The target is a peptidase A2 domain-containing protein from a Desulfobacteraceae bacterium. Its site comprises an exposed strand, a neighbouring helix and the surrounding loops, and the binder is an 88-residue miniprotein. All structures and binding effects described here come from calculation rather than experiment.

Target sequence: MIHLYDNYHYNPPAPVLPIIIRIPDSIKQLTTDALVDTGADITCLPRAFIATLRAERASTYDVFAINGVSVGPSDSYFLEFELAGMKELVEVIAIGDEPILGRNLINEFTIQLYGPKQKLEIKSHTK

Starting binder sequence: MTLEELEEIIPLLPDDAEIIDEDGRYIISVKINRDEDDGKITSLRVALRRRSDGSDRFHWLTITFSSDEFTDKELAAELIDDIRFLIS

The predicted pose of the binder on its target:
Amino acid sequence: MIHLYDNYHYNPPAPVLPIIIRIPDSIKQLTTDALVDTGADITCLPRAFIATLRAERASTYDVFAINGVSVGPSDSYFLEFELAGMKELVEVIAIGDEPILGRNLINEFTIQLYGPKQKLEIKSHTK
Amino acid sequence: MTLEELEEIIPLLPDDAEIIDEDGRYIISVKINRDEDDGKITSLRVALRRRSDGSDRFHWLTITFSSDEFTDKELAAELIDDIRFLIS
């Protein structure tokens, strides 16, 4: 699957992917674009998205910026993500202002970035 | 119109609606799908757009509900609560 970089919300333009998020068996789902971020250990969602889904807290973590400074505690949640036609149960942290796909999700896929053409390709690995 | 007024009219709407929030920051678009036989809401979808220049797509979040287990009023109330969180 081929996706264009986002140049409306990011400068320089950034690789994003469409995702569907839900609590398993819920009647409600959210659809949004999320940043592909290999520098993030864990997928992050804005707190407002978590509140909208009414997800139950799984755990609380201390979260640190890349400079080692604590950003404070953040709650985690388990959500079903749909990405590239695959469904995955993913732990997310409720932090920040934008949805970010971290390594705990994107490591399940082959992702190729074509920076000069501002596009990316994602392949799922059916086992 | 206000979000409270939108909540009241969603069960009565035949089709889509758009409103501007009280602060004038967002265009809130609601799409309503109904069963052809009984007229119950089968799904609600909402999109939010920033009004300032019309080109901003708030990285958009689309909320979709589907259920035949809930009344139209219950679905409308859920949608309005979600919008309130998102625009706060």

The binder's fourth strand pairs through backbone hydrogen bonds with the target's Ile27 to Thr32, while its second helix faces the target's Lys28, Ala51, Thr52 and Arg54. Each candidate carries replacements in the parent sequence, the best binder up to that point, and is compared with it.

## Candidate 1: F65L

The binder's Phe65, on the pairing strand, rests against target Lys28. With F65L, predicted binding is improved, and this becomes the parent sequence. Leu65 touches both Ile27 and Lys28 of the target, and binder Glu78 also settles against Lys28, although a few contacts elsewhere disappear. A smaller, flexible hydrocarbon may fit better beside the lysine than a rigid ring.

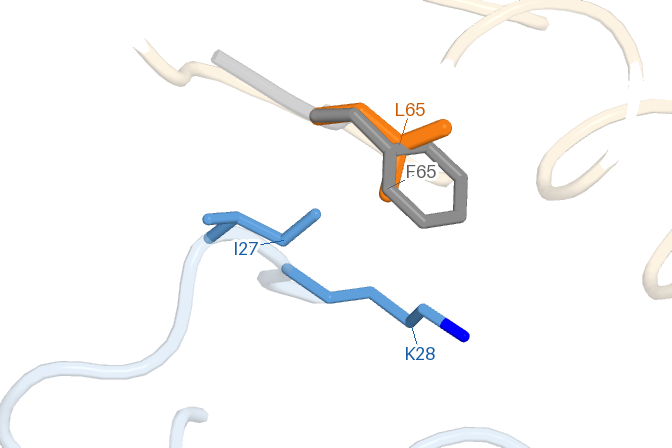
F65L beside target Ile27 and Lys28, with the old side chain gray, the new one orange and target residues blue. In every panel, a dashed line is a polar contact in that particular model; a bond that most other predictions lack is treated as absent in the text.

## Candidate 2: I63T+D82N

Strand residue Ile63 contacts target Lys28 and Leu30, while helix residue Asp82 touches target Thr52 and forms a salt bridge with Lys28. I63T+D82N is predicted to be very harmful. No reliable binding arrangement emerges. Reduced hydrophobic surface and the lost negative charge are both plausible causes.

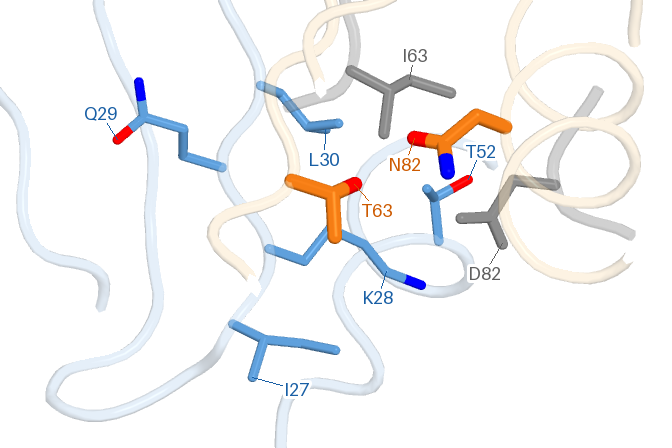
I63T+D82N overlaid on the parent's pose, with target Lys28, Leu30 and Thr52.

## Candidate 3: L65I+L75F+F85Y

Leu65 lies against target Ile27 and Lys28; on the binder's helix, Leu75 grazes target Ile27 and Phe85 covers target Ala48 and Ala51. The L65I+L75F+F85Y candidate is predicted to bind more weakly. Ile65 and Tyr85 keep the same partners, but Phe75 makes no lasting contact, and binder Ile63 and Ser67 lose touch with target Lys28 and Ile27, respectively. The strand may sit less snugly.

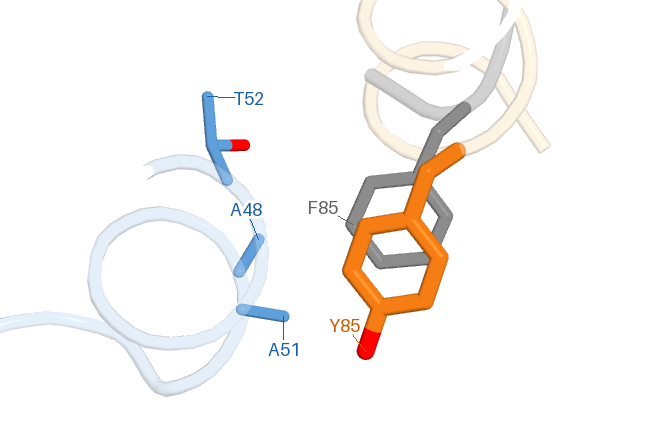
F85Y with target Ala48, Ala51 and Thr52.

## Candidate 4: I63Y+L65Y+S67W

Binder Ile63, Leu65 and Ser67 together line target Ile27, Lys28 and Leu30. Under I63Y+L65Y+S67W, predicted binding is greatly reduced. The complex cannot be modelled with confidence, perhaps because so many aromatic rings crowd the paired strands.

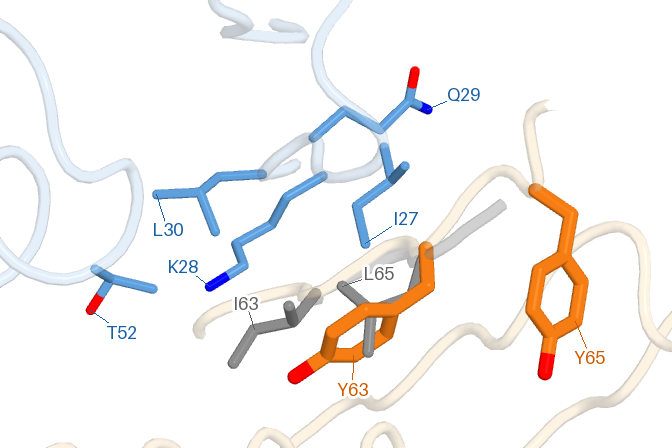
I63Y+L65Y superposed on the parent's pose, near target Ile27, Lys28 and Leu30.

## Candidate 5: E78N+D82A+F85Y

On the binder's helix, Glu78 forms salt bridges with target Lys28 and Arg54, Asp82 bridges to Lys28, and Phe85 meets target Ala48 and Ala51. E78N+D82A+F85Y is predicted to be strongly harmful. The binder finds no dependable placement. Removing both carboxylates probably leaves the target's basic patch without partners, though the tyrosine may contribute.

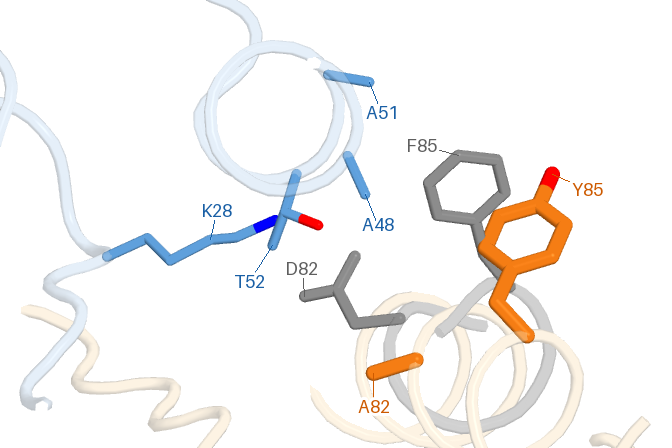
F85Y+D82A placed on the parent's pose, with target Lys28, Ala48, Ala51 and Thr52.

## Candidate 6: H59P+T64E+F85L

The binder's loop residue His59 only brushes target His9, Thr64 touches target Gln29 and pairs with its backbone, and Phe85 covers target Ala48 and Ala51. The H59P+T64E+F85L candidate is predicted to bind much more tightly and becomes the parent sequence.

Pro59 has no persistent target contact, Glu64 keeps the backbone bond, and Leu85 retains Ala51. The gains lie nearby: binder Ser55 and Phe58 reach target Tyr8, and binder Trp60 meets target Phe49. Proline restricts backbone motion and may hold the loop in a favorable shape, but the three replacements are not separated here.

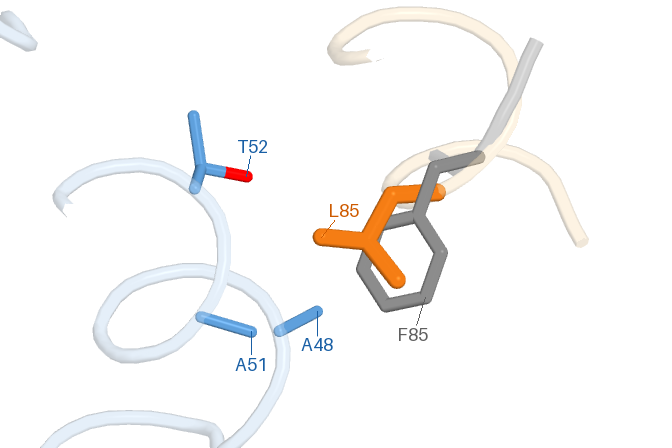
F85L with target Ala48, Ala51 and Thr52.

## Candidate 7: S55A+E64D+L85F

Ser55 touches target Tyr8, Glu64 pairs with the backbone of target Gln29, and Leu85 contacts target Ala51. After S55A+E64D+L85F, predicted binding is essentially unchanged, so the parent sequence stays. Ala55 lets go of Tyr8, Asp64 preserves the pairing and adds contact with Gln29, and Phe85 regains target Ala48. Unless these effects cancel, the earlier gain does not depend specifically on leucine at 85.

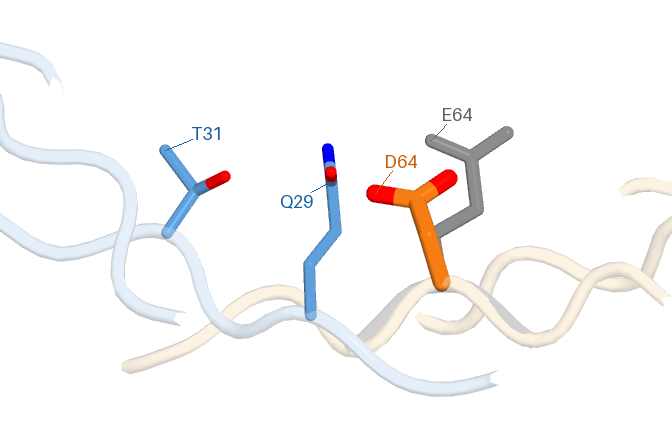
E64D beside target Gln29 and Thr31.

## Candidate 8: F58W+I63Y+L85M

Binder Phe58, Ile63 and Leu85 contact target Tyr8, Leu30 and Ala51, respectively. F58W+I63Y+L85M is predicted to be very harmful. Trp58 leaves Tyr8 and only skims target His9, Met85 keeps Ala51, and Tyr63 spreads across target Lys28, Leu30 and Thr52. Binder Asp82 gains a salt bridge to target Arg54 but loses its packing against Lys28. Despite its wider reach, tyrosine may displace its neighbours, and the lost loop contact may add to the cost.

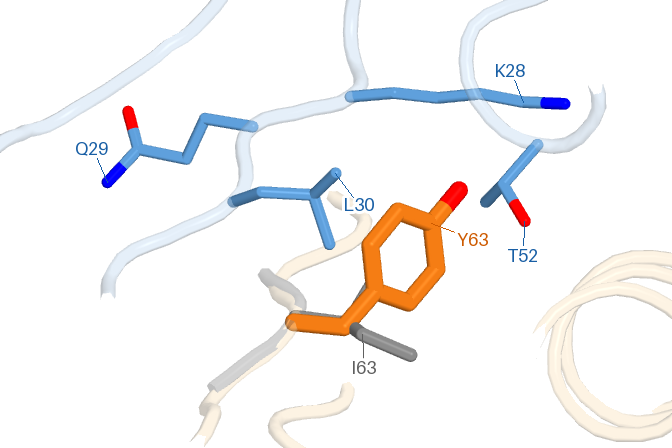
I63Y among target Lys28, Gln29, Leu30 and Thr52.

## Candidate 9: L65E+D82E

Leu65 and Asp82 both lie against target Lys28, with Asp82 also supplying a salt bridge and touching target Thr52. Predicted binding is sharply reduced by L65E+D82E. No trustworthy complex results, so extra negative charge near the lysine is apparently not enough. Glu65 may put a charge where hydrocarbon is needed, or Glu82 may be too long.

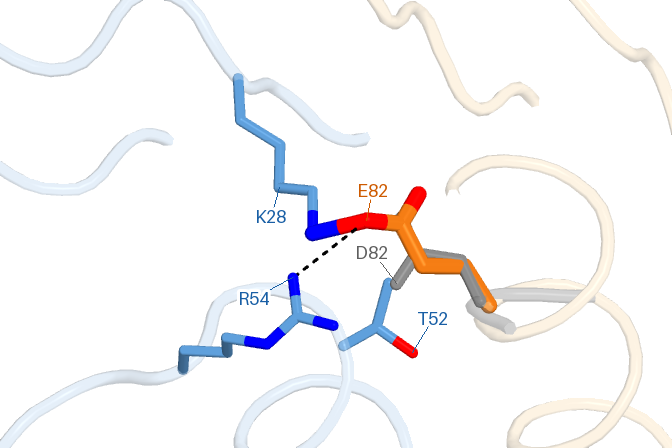
D82E overlaid on the parent's pose, with target Lys28, Thr52 and Arg54.

## Candidate 10: L65A+E78T

Leu65 flanks target Lys28, and Glu78 bridges to both Lys28 and Arg54. With L65A+E78T, the binder is predicted to bind more weakly. Ala65 hardly reaches target Ile27 or Lys28, while Thr78 still touches Lys28 but forms neither salt bridge. Thinner packing and lost charge pairing probably both matter.

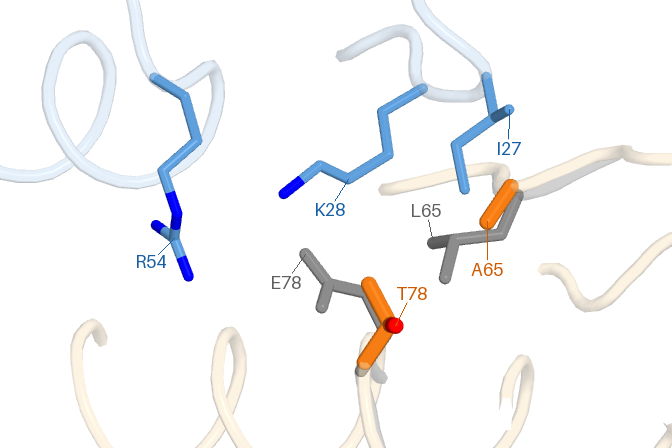
E78T+L65A with target Ile27, Lys28 and Arg54.

## Candidate 11: W60Y+L65S+E78Q

Strand residue Trp60 contacts target Phe49 and hydrogen-bonds through its backbone to target Thr32, while Leu65 and Glu78 engage target Lys28. W60Y+L65S+E78Q is predicted to be severely harmful. The binder shifts: Tyr60 keeps the hydrogen bond but loses Phe49, Ser65 and Gln78 make only glancing contacts, and the binder's loop leaves target Tyr8. Glutamine resembles glutamate in shape but cannot form its salt bridges, one likely part of the loss.

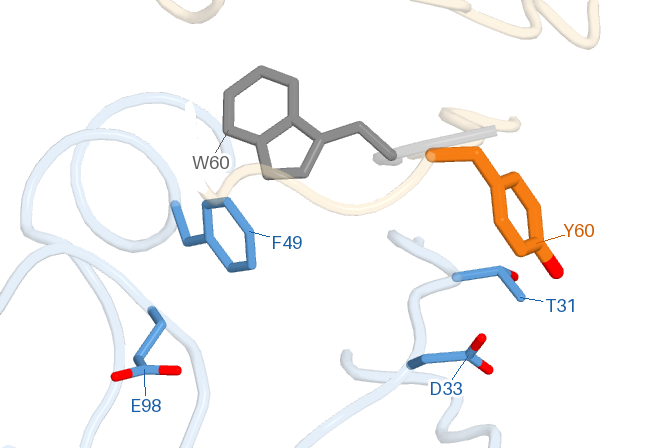
W60Y with target Thr31, Asp33, Phe49 and Glu98.

## Candidate 12: L61Y+I63Q+L85T

Strand residues Leu61 and Ile63 share target Leu30, with Leu61 also reaching target Phe49, and Leu85 touches target Ala51. For L61Y+I63Q+L85T, predicted binding is greatly reduced. Tyr61 keeps both partners and adds a hydrogen bond to target Thr52, but Gln63 and Thr85 make only faint contacts. The new bond seems unable to compensate for making a hydrophobic surface more polar.

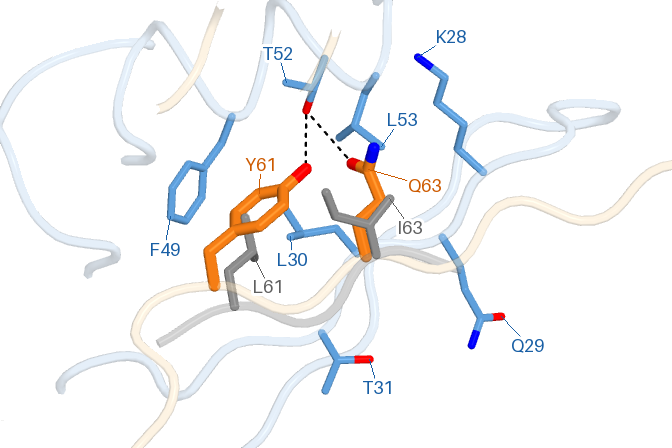
L61Y+I63Q near target Leu30, Phe49 and Thr52.

## Candidate 13: L61V

Binder Leu61 sits against target Leu30 and Phe49. L61V is predicted to be harmless, though without clear benefit, and the parent sequence is retained. Val61 reaches both residues, suggesting that a shorter hydrophobic side chain suffices here.

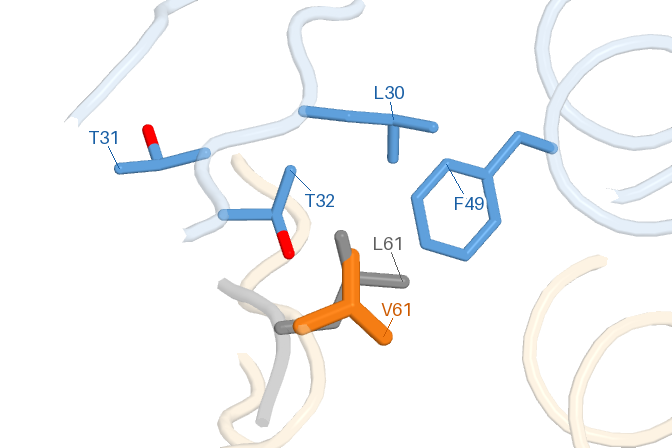
L61V with target Leu30, Thr31, Thr32 and Phe49.

## Candidate 14: L65F+E78K

Leu65 adjoins target Lys28, and Glu78 pairs with the charges of target Lys28 and Arg54. The L65F+E78K candidate is predicted to bind far more weakly. Phe65 touches target Ile27 and Lys28, whereas Lys78 contacts only Ile27 and both of that position's salt bridges vanish. Charge repulsion probably compounds the return of phenylalanine, already less favored than leucine in the first candidate.

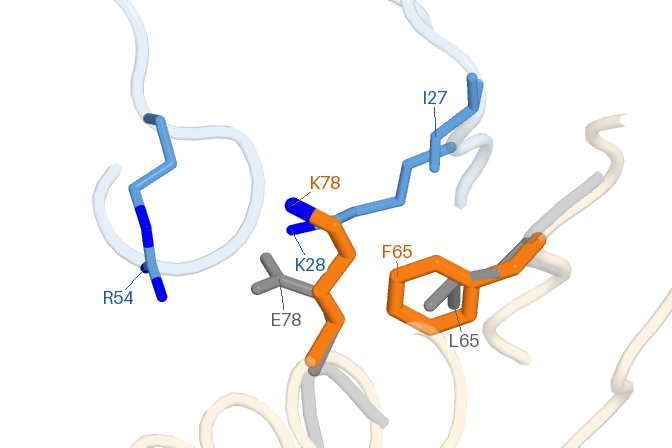
L65F+E78K with target Ile27, Lys28 and Arg54.

## Candidate 15: R57E

The binder's loop residue Arg57 has no sustained contact with the target. R57E leaves predicted binding about unchanged and is not carried forward. Glu57 likewise stays clear, with only minor contact changes elsewhere. Charge reversal is probably tolerated because this side chain has no target partner.

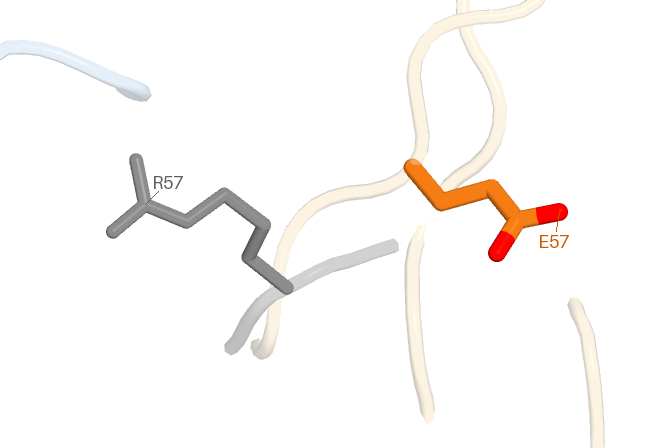
R57E, with the parent overlaid on the new pose and no target residue near enough to draw.

## Candidate 16: L61V+I63L

Leu61 contacts target Leu30 and Phe49, and Ile63 contacts Leu30. L61V+I63L is predicted to be helpful and gives the new parent sequence. Val61 keeps its partners, while Leu63 adds target Thr52, as does binder Leu86. Binder Trp60 now touches target Pro46 and hydrogen-bonds to the backbone of target Asp97. Since L61V alone is neutral, the gain probably comes from leucine's different branching at 63, possibly aided by the room that valine leaves.

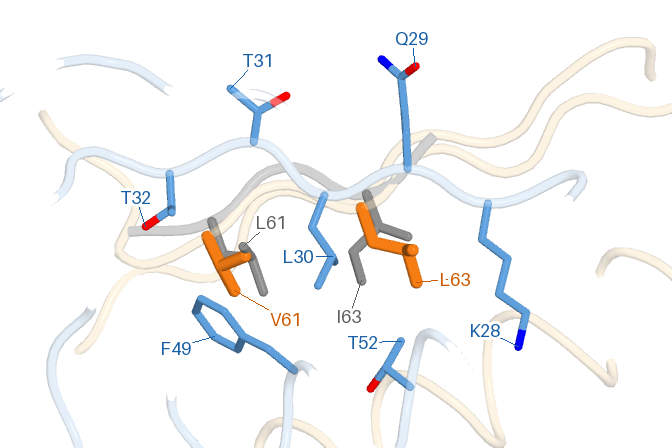
L61V+I63L with target Leu30, Phe49 and Thr52.

## Candidate 17: T62Y+L63K+E78W

Thr62 pairs with the backbone of target Thr31, Leu63 contacts target Leu30 and Thr52, and Glu78 bridges to target Lys28 and Arg54. With T62Y+L63K+E78W, predicted binding is drastically reduced. No convincing bound structure appears. A charge on the hydrophobic patch and the removal of an acidic partner are likely causes, while the tyrosine's part is unknown.

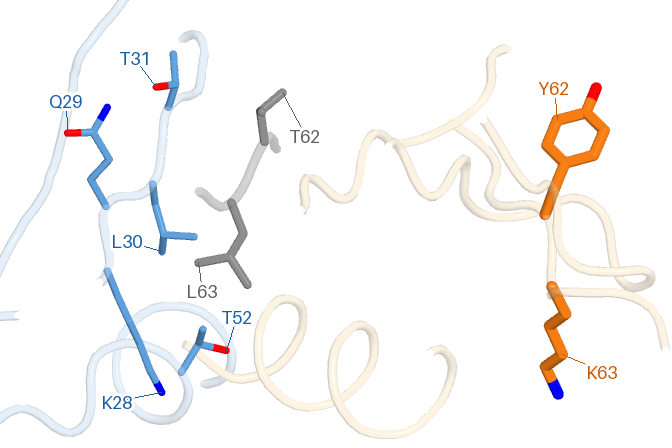
L63K+T62Y superposed on the parent's pose, with target Leu30, Thr31 and Thr52.

## What the target wants from a binder

The best design is candidate 16, which carries H59P+L61V+I63L+T64E+F65L+F85L. It has a confidently modelled interface and is predicted to bind much more tightly than the starting binder.

Final binder sequence: MTLEELEEIIPLLPDDAEIIDEDGRYIISVKINRDEDDGKITSLRVALRRRSDGSDRFPWVTLELSSDEFTDKELAAELIDDIRLLIS

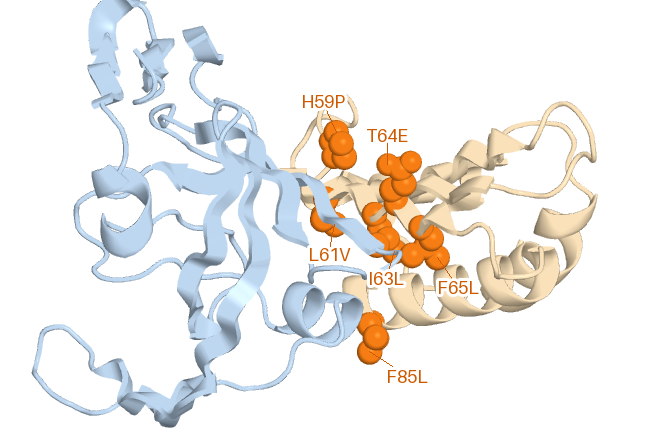
The final complex, with the target pale blue, the binder pale orange and side chains that differ from the start as orange spheres.

The predictions favor a binder strand whose positions 62, 64 and 66 pair with the backbone of target Thr31, Gln29 and Ile27. Between them, medium-sized aliphatic side chains do best: valine or leucine at 61 against target Leu30 and Phe49, leucine at 63 against Leu30 and Thr52, and leucine at 65 against Lys28.

On the binder's helix, the predictions favor Glu78 and Asp82 opposite the basic patch of target Lys28 and Arg54, with leucine or phenylalanine at 85 and Leu86 covering the target's helix. At the other end, the best design has Pro59 between Phe58, which meets target Tyr8, and Trp60, which meets target Pro46 and Phe49. Binder Arg50 and Asp53, never varied, hydrogen-bond to target His9, and Arg50 also bridges to target Glu98.

The predictions disfavor aromatic, polar or charged side chains at 63 and 65, and loss of the acids at 78 and 82. Most of these warnings rest on combined replacements, so they describe a consistent pattern more firmly than the cost of any single residue.